The target is an RES domain-containing protein from Alphaproteobacteria.

Target sequence: MTAASSGGITPPTVPPPPSPLSCNLHTLTKSTVIHRIHDKRFGAIDFNPGFGNTRFAPFRVGGKFVPTAYAATSLECAIYETLYHDIEPAALFKSVYWTDLAKLVYSTVEVARDIDVAKLFTADLLKWHMVRGQLIDTPKSCYPQTQLWSPAIHGSGPTVGGMVWTSNKYDEDRAMLLFGDRVAIGDLNPLSSVDIISDPTTLQLVTDLAARSGIDIIKP

Starting nanobody, numbered sequentially: QVKLQESGGGLVQPGGSLRLSCASSVPFTYRMDLGWYRQAPGKQRELVAGISVRGITKYADSVKGRFTISRDDAKNTVFLQMNSLTTEDTAVYYCNAQVHEGFDYSAYWGQGTQVTVSS

Computed backbone of the complex, before any changes:
């Protein structure tokens, strides 16, 4: 680690995935309800075909993008994984903007069959000689490296439908990524979808969590 | 992207005053929070003062009551009025803008301006 007298700390190094990668699996059991916050241009069970830049997506297998869908085990976790994801703890002011919230939908989705996902919990990372800081808790600058883990996980078994981890933004709950070539349309049942700013119950929770974290919601 | 240019630094005696200015290459928007940081030799960069789009201000304890941050969005300029200066205020002062796009944000820094407080 470089000495701190210059004001810098060496960013964490994300190791490449082992080849072959051996994963411990968790089963999302039939009837499990998962929570998504997504742009209103997309439906509750739409998979992202390769847009954006996140910790684990996009990625390719065999030259083709694997469609992906993020979800969480609670609405609170979905909120921190989307709306409040990029709030820097040391930021001078913590702000999110009403006009951005206005683009978002909260959806609940039921898992229609057992779906196996790779575990990325602390105990599972230990199997690969890793700590959370090397994969789950990295800054965005590490995403080119963390994204290499997605095809390795995808290739670890023909029925591996995604991955699950303890959220780095809301560590009371879990986040997950599902692979759209493993999770078919009939494997997910949409239950409800609401515009975040139009649904009083959802908006109240967004507002309460903003207050909890000292985040100001800015209206034009 | 956003380019910030500080001015107004220099040499001043203890008890004196300086006014720092920071001009932006782009208009300030309601998605920009502005601040001043400083770095003394051998020390880490520290917050001096910040001002939000709503005009809410924050100050480091060491400068409260002596320094005033303000923003003039019509001139795309943020100011730091520094009064009752002491040798402990000697540092390079940096302008900072935190700019939000969607749920992401970026921080932009000026090149810094030297303030030296000495007899």
């Amino acid at each position: 680690m470089t000495a701190a007298s210059s004001g810098g700390i060496t960013p964490p190094t994300v190791p490449p995935p082992p080849s072959p990668l051996s994963c411990n699996l968790h089963t999302l059991t039939k009837s499990t309800v998962i929570h998504r916050i997504h742009d209103k241009r997309f439906g509750a069970i739409d998979f992202n075909p390769g847009f954006g830049n996140t910790r684990f997506a996009p990625f390719r297998v065999g030259g083709k993008f694997v469609p992906t869908a993020y979800a969480a085990t609670s609405l609170e976790c979905a909120i921190y994984e989307t709306l409040y994801h990029d709030i820097e703890p040391a930021a001078l002011f913590k702000s999110v903007y009403w006009t951005d919230l206005a683009k978002l939908v909260y959806s609940t989705v039921e898992v229609a069959r057992d779906i196996d996902v790779a575990k990325l919990f602390t105990a599972d990372l230990l199997k690969w000689h890793m700590v959370r800081g090397q994969l789950i808790d990295t800054p965005k600058s590490c995403y080119p490296q963390t994204q290499l883990w997605s095809p390795a996980i995808h290739g670890s078994g023909p029925t591996v439908g995604g991955m699950v981890w303890t959220s780095n933004k809301y560590d009371e709950d879990r986040a997950m990524l599902l692979f759209g070539d493993r999770v078919a349309i009939g494997d997910l049942n949409p239950l409800s979808s609401v515009d975040i700013i139009s649904d009083p119950t959802t908006l109240q929770l967004v507002t309460d969590l903003a207050a909890r974290s000292g985040i100001d919601i800015i209206k034009p | 992207q956003v380019k910030l240019q500080e001015s107004g630094g220099g040499l001043v005696q203890p008890g004196g005053s300086l006014r720092l200015s920071c001009a932006s290459s782009v208009p300030f928007t309601y998605r920009m929070d502005l601040g001043w940081y400083r770095q003394a030799p051998g020390k880490q960069r520290e917050l001096v003062a910040g001002i939000s789009v709503r005009g809410i201000t924050k100050y480091a304890d060491s400068v409260k009551g002596r320094f005033t941050i303000s923003r003039d969005d019509a001139k795309n300029t943020v100011f730091l009025q520094m009064n009752s200066l002491t040798t402990e205020d000697t540092a390079v002062y940096y302008c900072n803008a935190q700019v939000h796009e969607g749920f992401d944000y970026s921080a932009y820094w000026g090149q810094g301006t030297q303030v030296t407080v000495s007899s």

All structures and changes in binding described here are computed predictions, not laboratory measurements.

## Variant 1: G102→K

The predicted effect of G102→K in CDR3 is neutral, so the parent sequence stays. The glycine only grazes target D100, and lysine finds no steady partner despite that nearby acid. Binder F103 also loses contact with target L101.

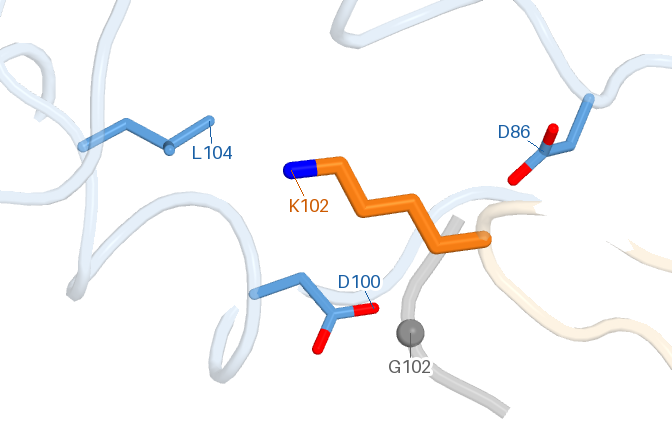
G102→K near target D86, D100 and L104, with the old side chain gray, the new one orange and target residues blue. In every panel, a dashed line is a polar contact in that particular model; a bond that most other predictions lack is treated as absent in the text.

## Variant 2: R31→W

R31→W in CDR1 has a strongly negative predicted effect and is dropped. Arginine lies against target Y97, hydrogen-bonds to T99 and forms a salt bridge with D100. With tryptophan, the nanobody cannot be placed reliably, plausibly because a bulky neutral ring cannot replace those polar links.

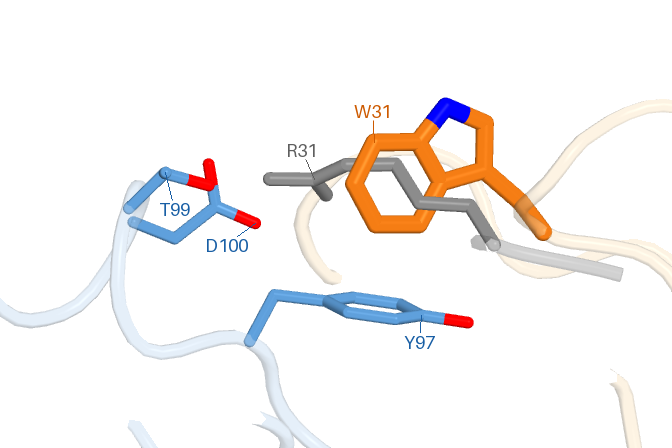
R31→W beside target Y97, T99 and D100.

## Variant 3: H100→Q

For H100→Q in CDR3, the predicted effect is positive, and the mutation enters the parent sequence. Glutamine keeps histidine's contact with target Y97 and adds a hydrogen bond to the S95 backbone, which its flexible amide may reach more easily. Binder Y105 also bonds to that backbone, and trades contact with target E88 for I87.

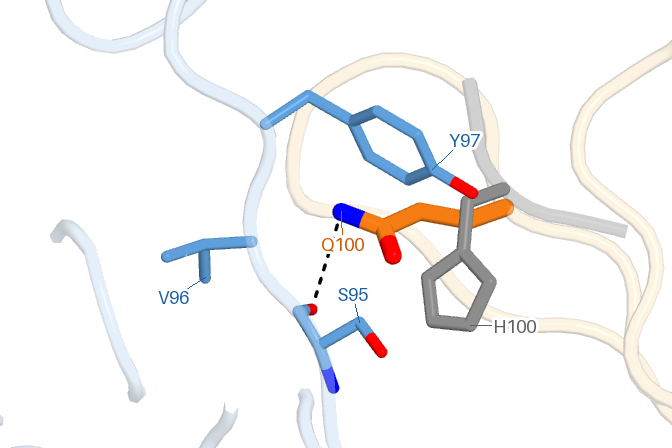
H100→Q with target S95, V96 and Y97.

## Variant 4: Y105→F

Y105→F in CDR3 comes out strongly negative in the prediction, so tyrosine stays. Without its hydroxyl, the ring loses its hydrogen bond to the target S95 backbone and moves from target D86 and I87 to E88 and A91. Binder Q100 loses its bond to S95 too. These losses appear to outweigh new contacts from binder Y37 and Q98 to target L92.

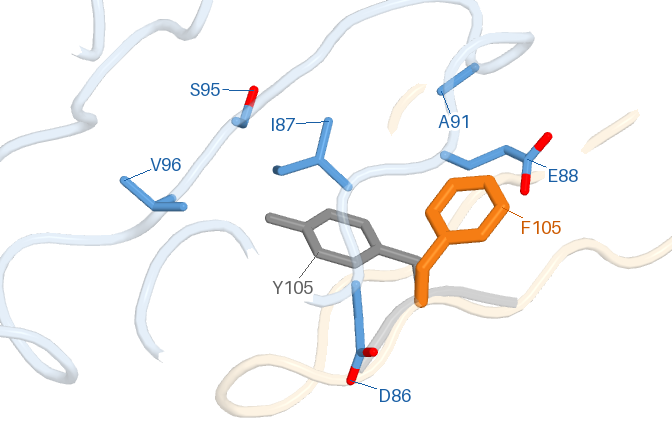
Y105→F among target D86, I87, E88, A91 and S95.

## Variant 5: S52→R

S52→R in CDR2 leaves predicted binding about the same and is not kept. Arginine retains serine's contact with target F93, adding a hydrogen bond to S95 and a salt bridge to D216. However, binder R54 gives up its own bridge to D216 and its bond to the target I217 backbone, so gains and losses may cancel.

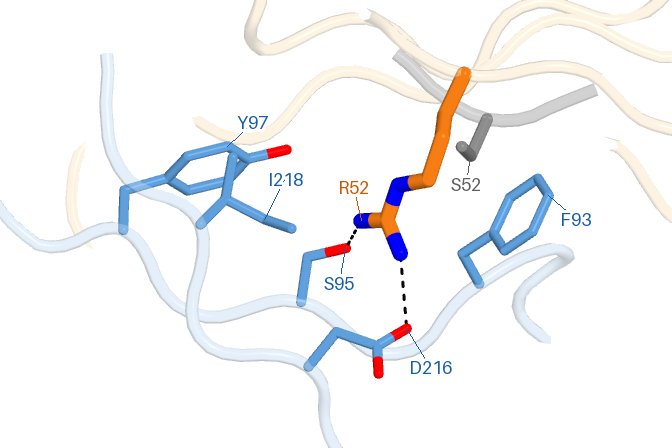
S52→R with target F93, S95 and D216.

## Variant 6: I56→K

The predicted effect of I56→K in CDR2 is negative, and the parent sequence stands. Lysine rests against target F93, which isoleucine only brushes. Binder R54 meanwhile exchanges its links to target D216 and I217 for a bond to the K219 backbone. The unreplaced salt bridge may be the cost.

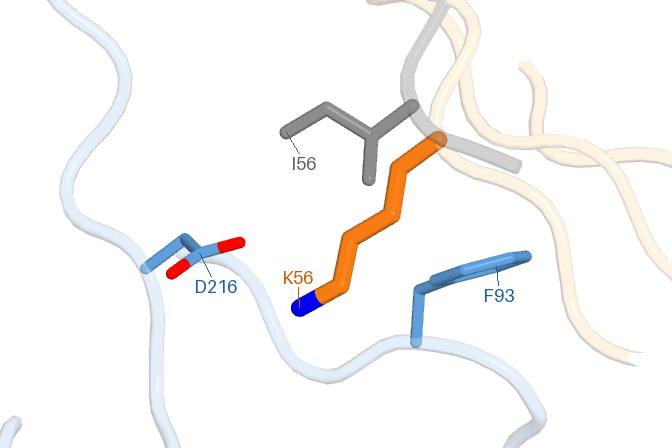
I56→K near target F93 and D216.

## Variant 7: I56→K + V99→Y + G102→I

Together, I56→K + V99→Y + G102→I have a strongly negative predicted effect and are discarded. The original residues make little or no target contact, yet the variant has no dependable modelled placement. The contacts do not explain this, and no single mutation can be blamed.

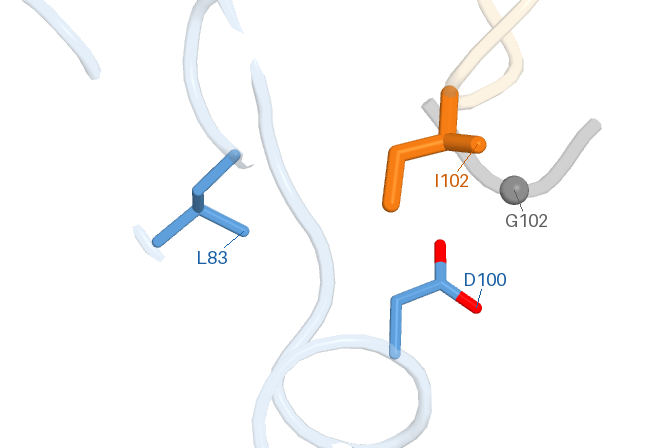
G102→I with target L83 and D100.

## Variant 8: D33→L

With D33→L in CDR1, the prediction is sharply negative, so aspartate remains. It sits against target F93, whereas the leucine variant yields no trustworthy complex. Leucine might seem a natural partner for an aromatic ring, but this site may need a smaller, polar group.

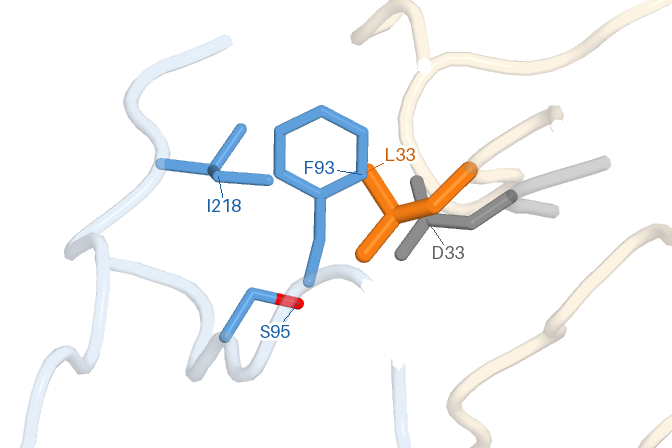
D33→L near target F93, S95 and I218.

## Variant 9: R31→Y

R31→Y gives a large negative predicted effect and is set aside. As with tryptophan, the binding arrangement becomes uncertain. Tyrosine could in principle stack on target Y97 and hydrogen-bond to T99, but it cannot form a salt bridge with D100. Both results suggest that arginine's charge and flexible reach matter.

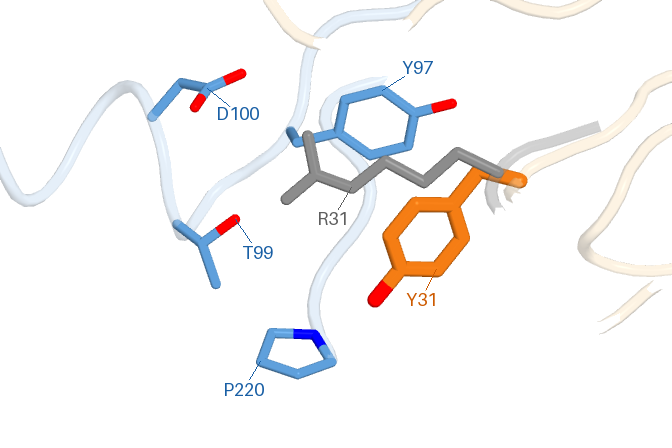
R31→Y beside target Y97, T99, D100 and P220.

## Variant 10: G102→I + D104→R + Y105→F

The predicted effect of G102→I + D104→R + Y105→F is positive, and all three CDR3 mutations join the parent sequence. Isoleucine reaches target L83, D100 and L104, covering a partly hydrophobic patch that glycine left nearly untouched. Binder D104 had a salt bridge to target K140 but sat near the like-charged D86. R104 instead hydrogen-bonds to D86 through its own backbone. F105 again leaves target S95 for E88 and A91.

The nanobody shifts, with R31 gaining a backbone bond to target Y97 and Q100 releasing target S95 and Y97. Since Y105→F alone was unfavorable, added packing or relief of charge repulsion may compensate, but the contributions cannot be separated.

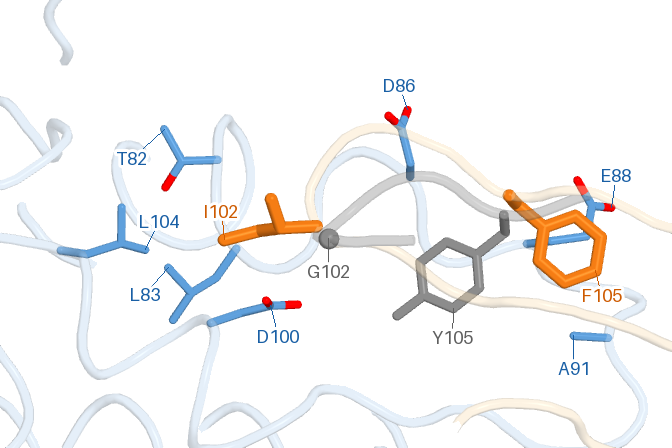
Y105→F and G102→I with target L83, D86, E88, A91, D100 and L104.

## Variant 11: S52→R

On the new parent sequence, S52→R has a positive predicted effect and is carried forward. Arginine again adds bonds to target S95 and D216 while keeping contact with F93, and binder R54 again releases D216 and I217. Binder Y30 gains target I218 and P220, as it also did in variant 5, and this time binder D33 gains target L92. The shifted placement may suit arginine better, though such similar contacts do not settle why.

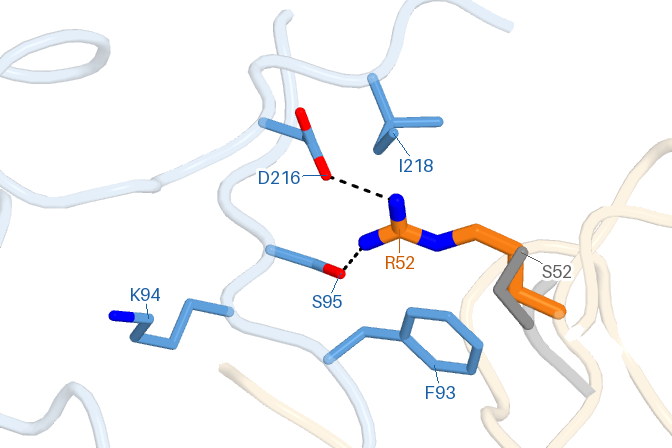
S52→R among target F93, K94, S95, D216 and I218.

## Variant 12: G35→E

G35→E in CDR1 is predicted to be strongly negative, and glycine is retained. Glutamate presses against target L92, which glycine scarcely reaches. Binder D33 and Y37 both lose L92, and D33 loses its hydrogen bond to target S95. A larger, charged side chain probably crowds the space this leucine occupies.

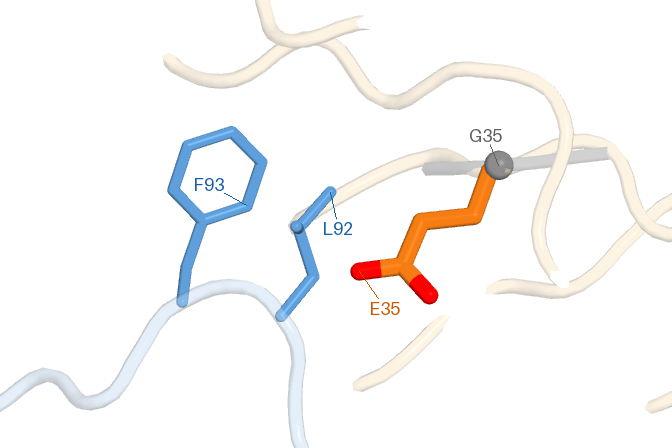
G35→E next to target L92 and F93.

## Variant 13: D33→L + I51→M + F105→R

For D33→L + I51→M + F105→R, the predicted effect is strongly negative, and none is kept. In the parent sequence, D33 contacts target L92, F93 and S95, I51 skims F93, and F105 lies against E88 and A91. The variant cannot be positioned with confidence. D33→L is a suspect given variant 8, but the other mutations may contribute.

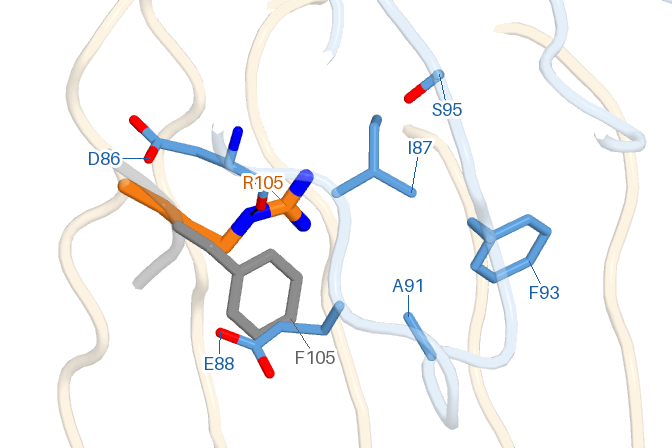
F105→R near target D86, I87, E88 and A91.

## Variant 14: V99→Y

V99→Y in CDR3 makes no appreciable predicted difference, so valine stays. Neither residue holds a steady contact with the target, which probably explains why the larger ring is tolerated.

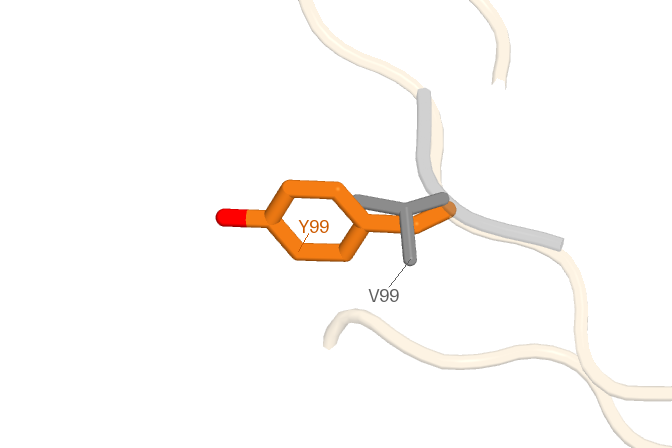
V99→Y, with no target residue close enough to draw.

## Variant 15: I56→K

This time the predicted effect of I56→K is neutral, and the parent sequence is unchanged. Lysine makes fuller contact with target F93 than isoleucine and forms a salt bridge to D216. Binder R52 already pairs with that acid, so a second positive charge may add little.

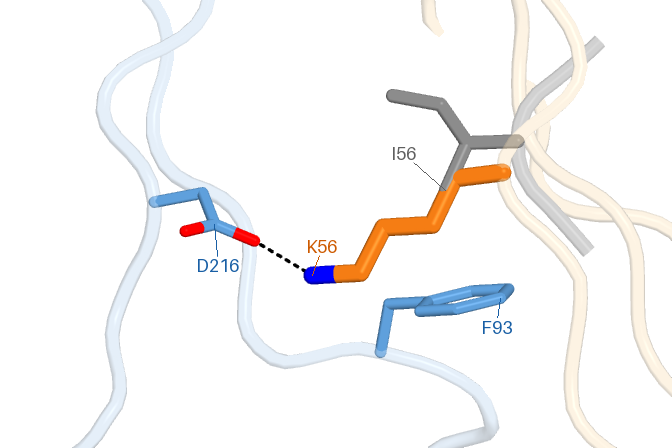
I56→K beside target F93 and D216.

## Final design

The best design is variant 11, carrying S52→R + H100→Q + G102→I + D104→R + Y105→F. Its predicted effect relative to the start is strongly positive, and its interface is modelled with confidence.

Final sequence: QVKLQESGGGLVQPGGSLRLSCASSVPFTYRMDLGWYRQAPGKQRELVAGIRVRGITKYADSVKGRFTISRDDAKNTVFLQMNSLTTEDTAVYYCNAQVQEIFRFSAYWGQGTQVTVSS

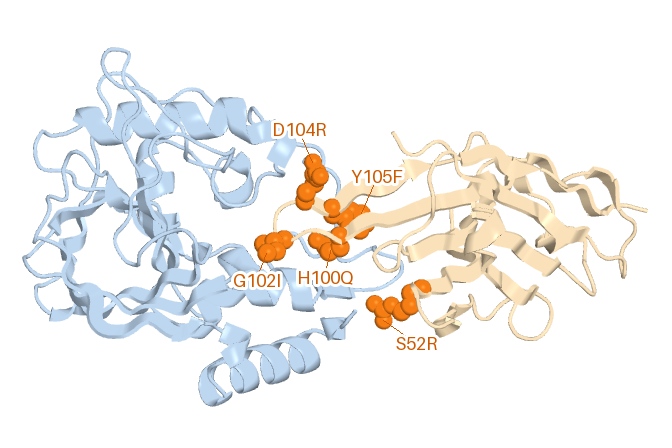
The final complex, with the target pale blue, the binder pale orange and the mutated side chains as orange spheres.

## What this target wants

The predictions favor a binder that surrounds target L92 and F93, here through D33, Y37, L47, R52, K58 and Q98, with a small residue at 35 to leave room. They also favor arginines at binder positions 31 and 52, each pairing with a target acid (D100 and D216) while lying against an aromatic ring (Y97 and F93). Binder Y30 extends the packing to target I218 and P220.

In CDR3, the preference is for glutamine at 100, which ends up bonded to the target D86 backbone, and for I102, R104 and F105 as a set. That set supplies hydrophobic packing and removes an acid from beside target D86.

The changes to avoid, by these predictions, are aromatic replacements for R31, leucine at 33, glutamate at 35 and removal of the Y105 hydroxyl on its own. Lysine at 56 or 102 brings no expected gain, even with target acids nearby.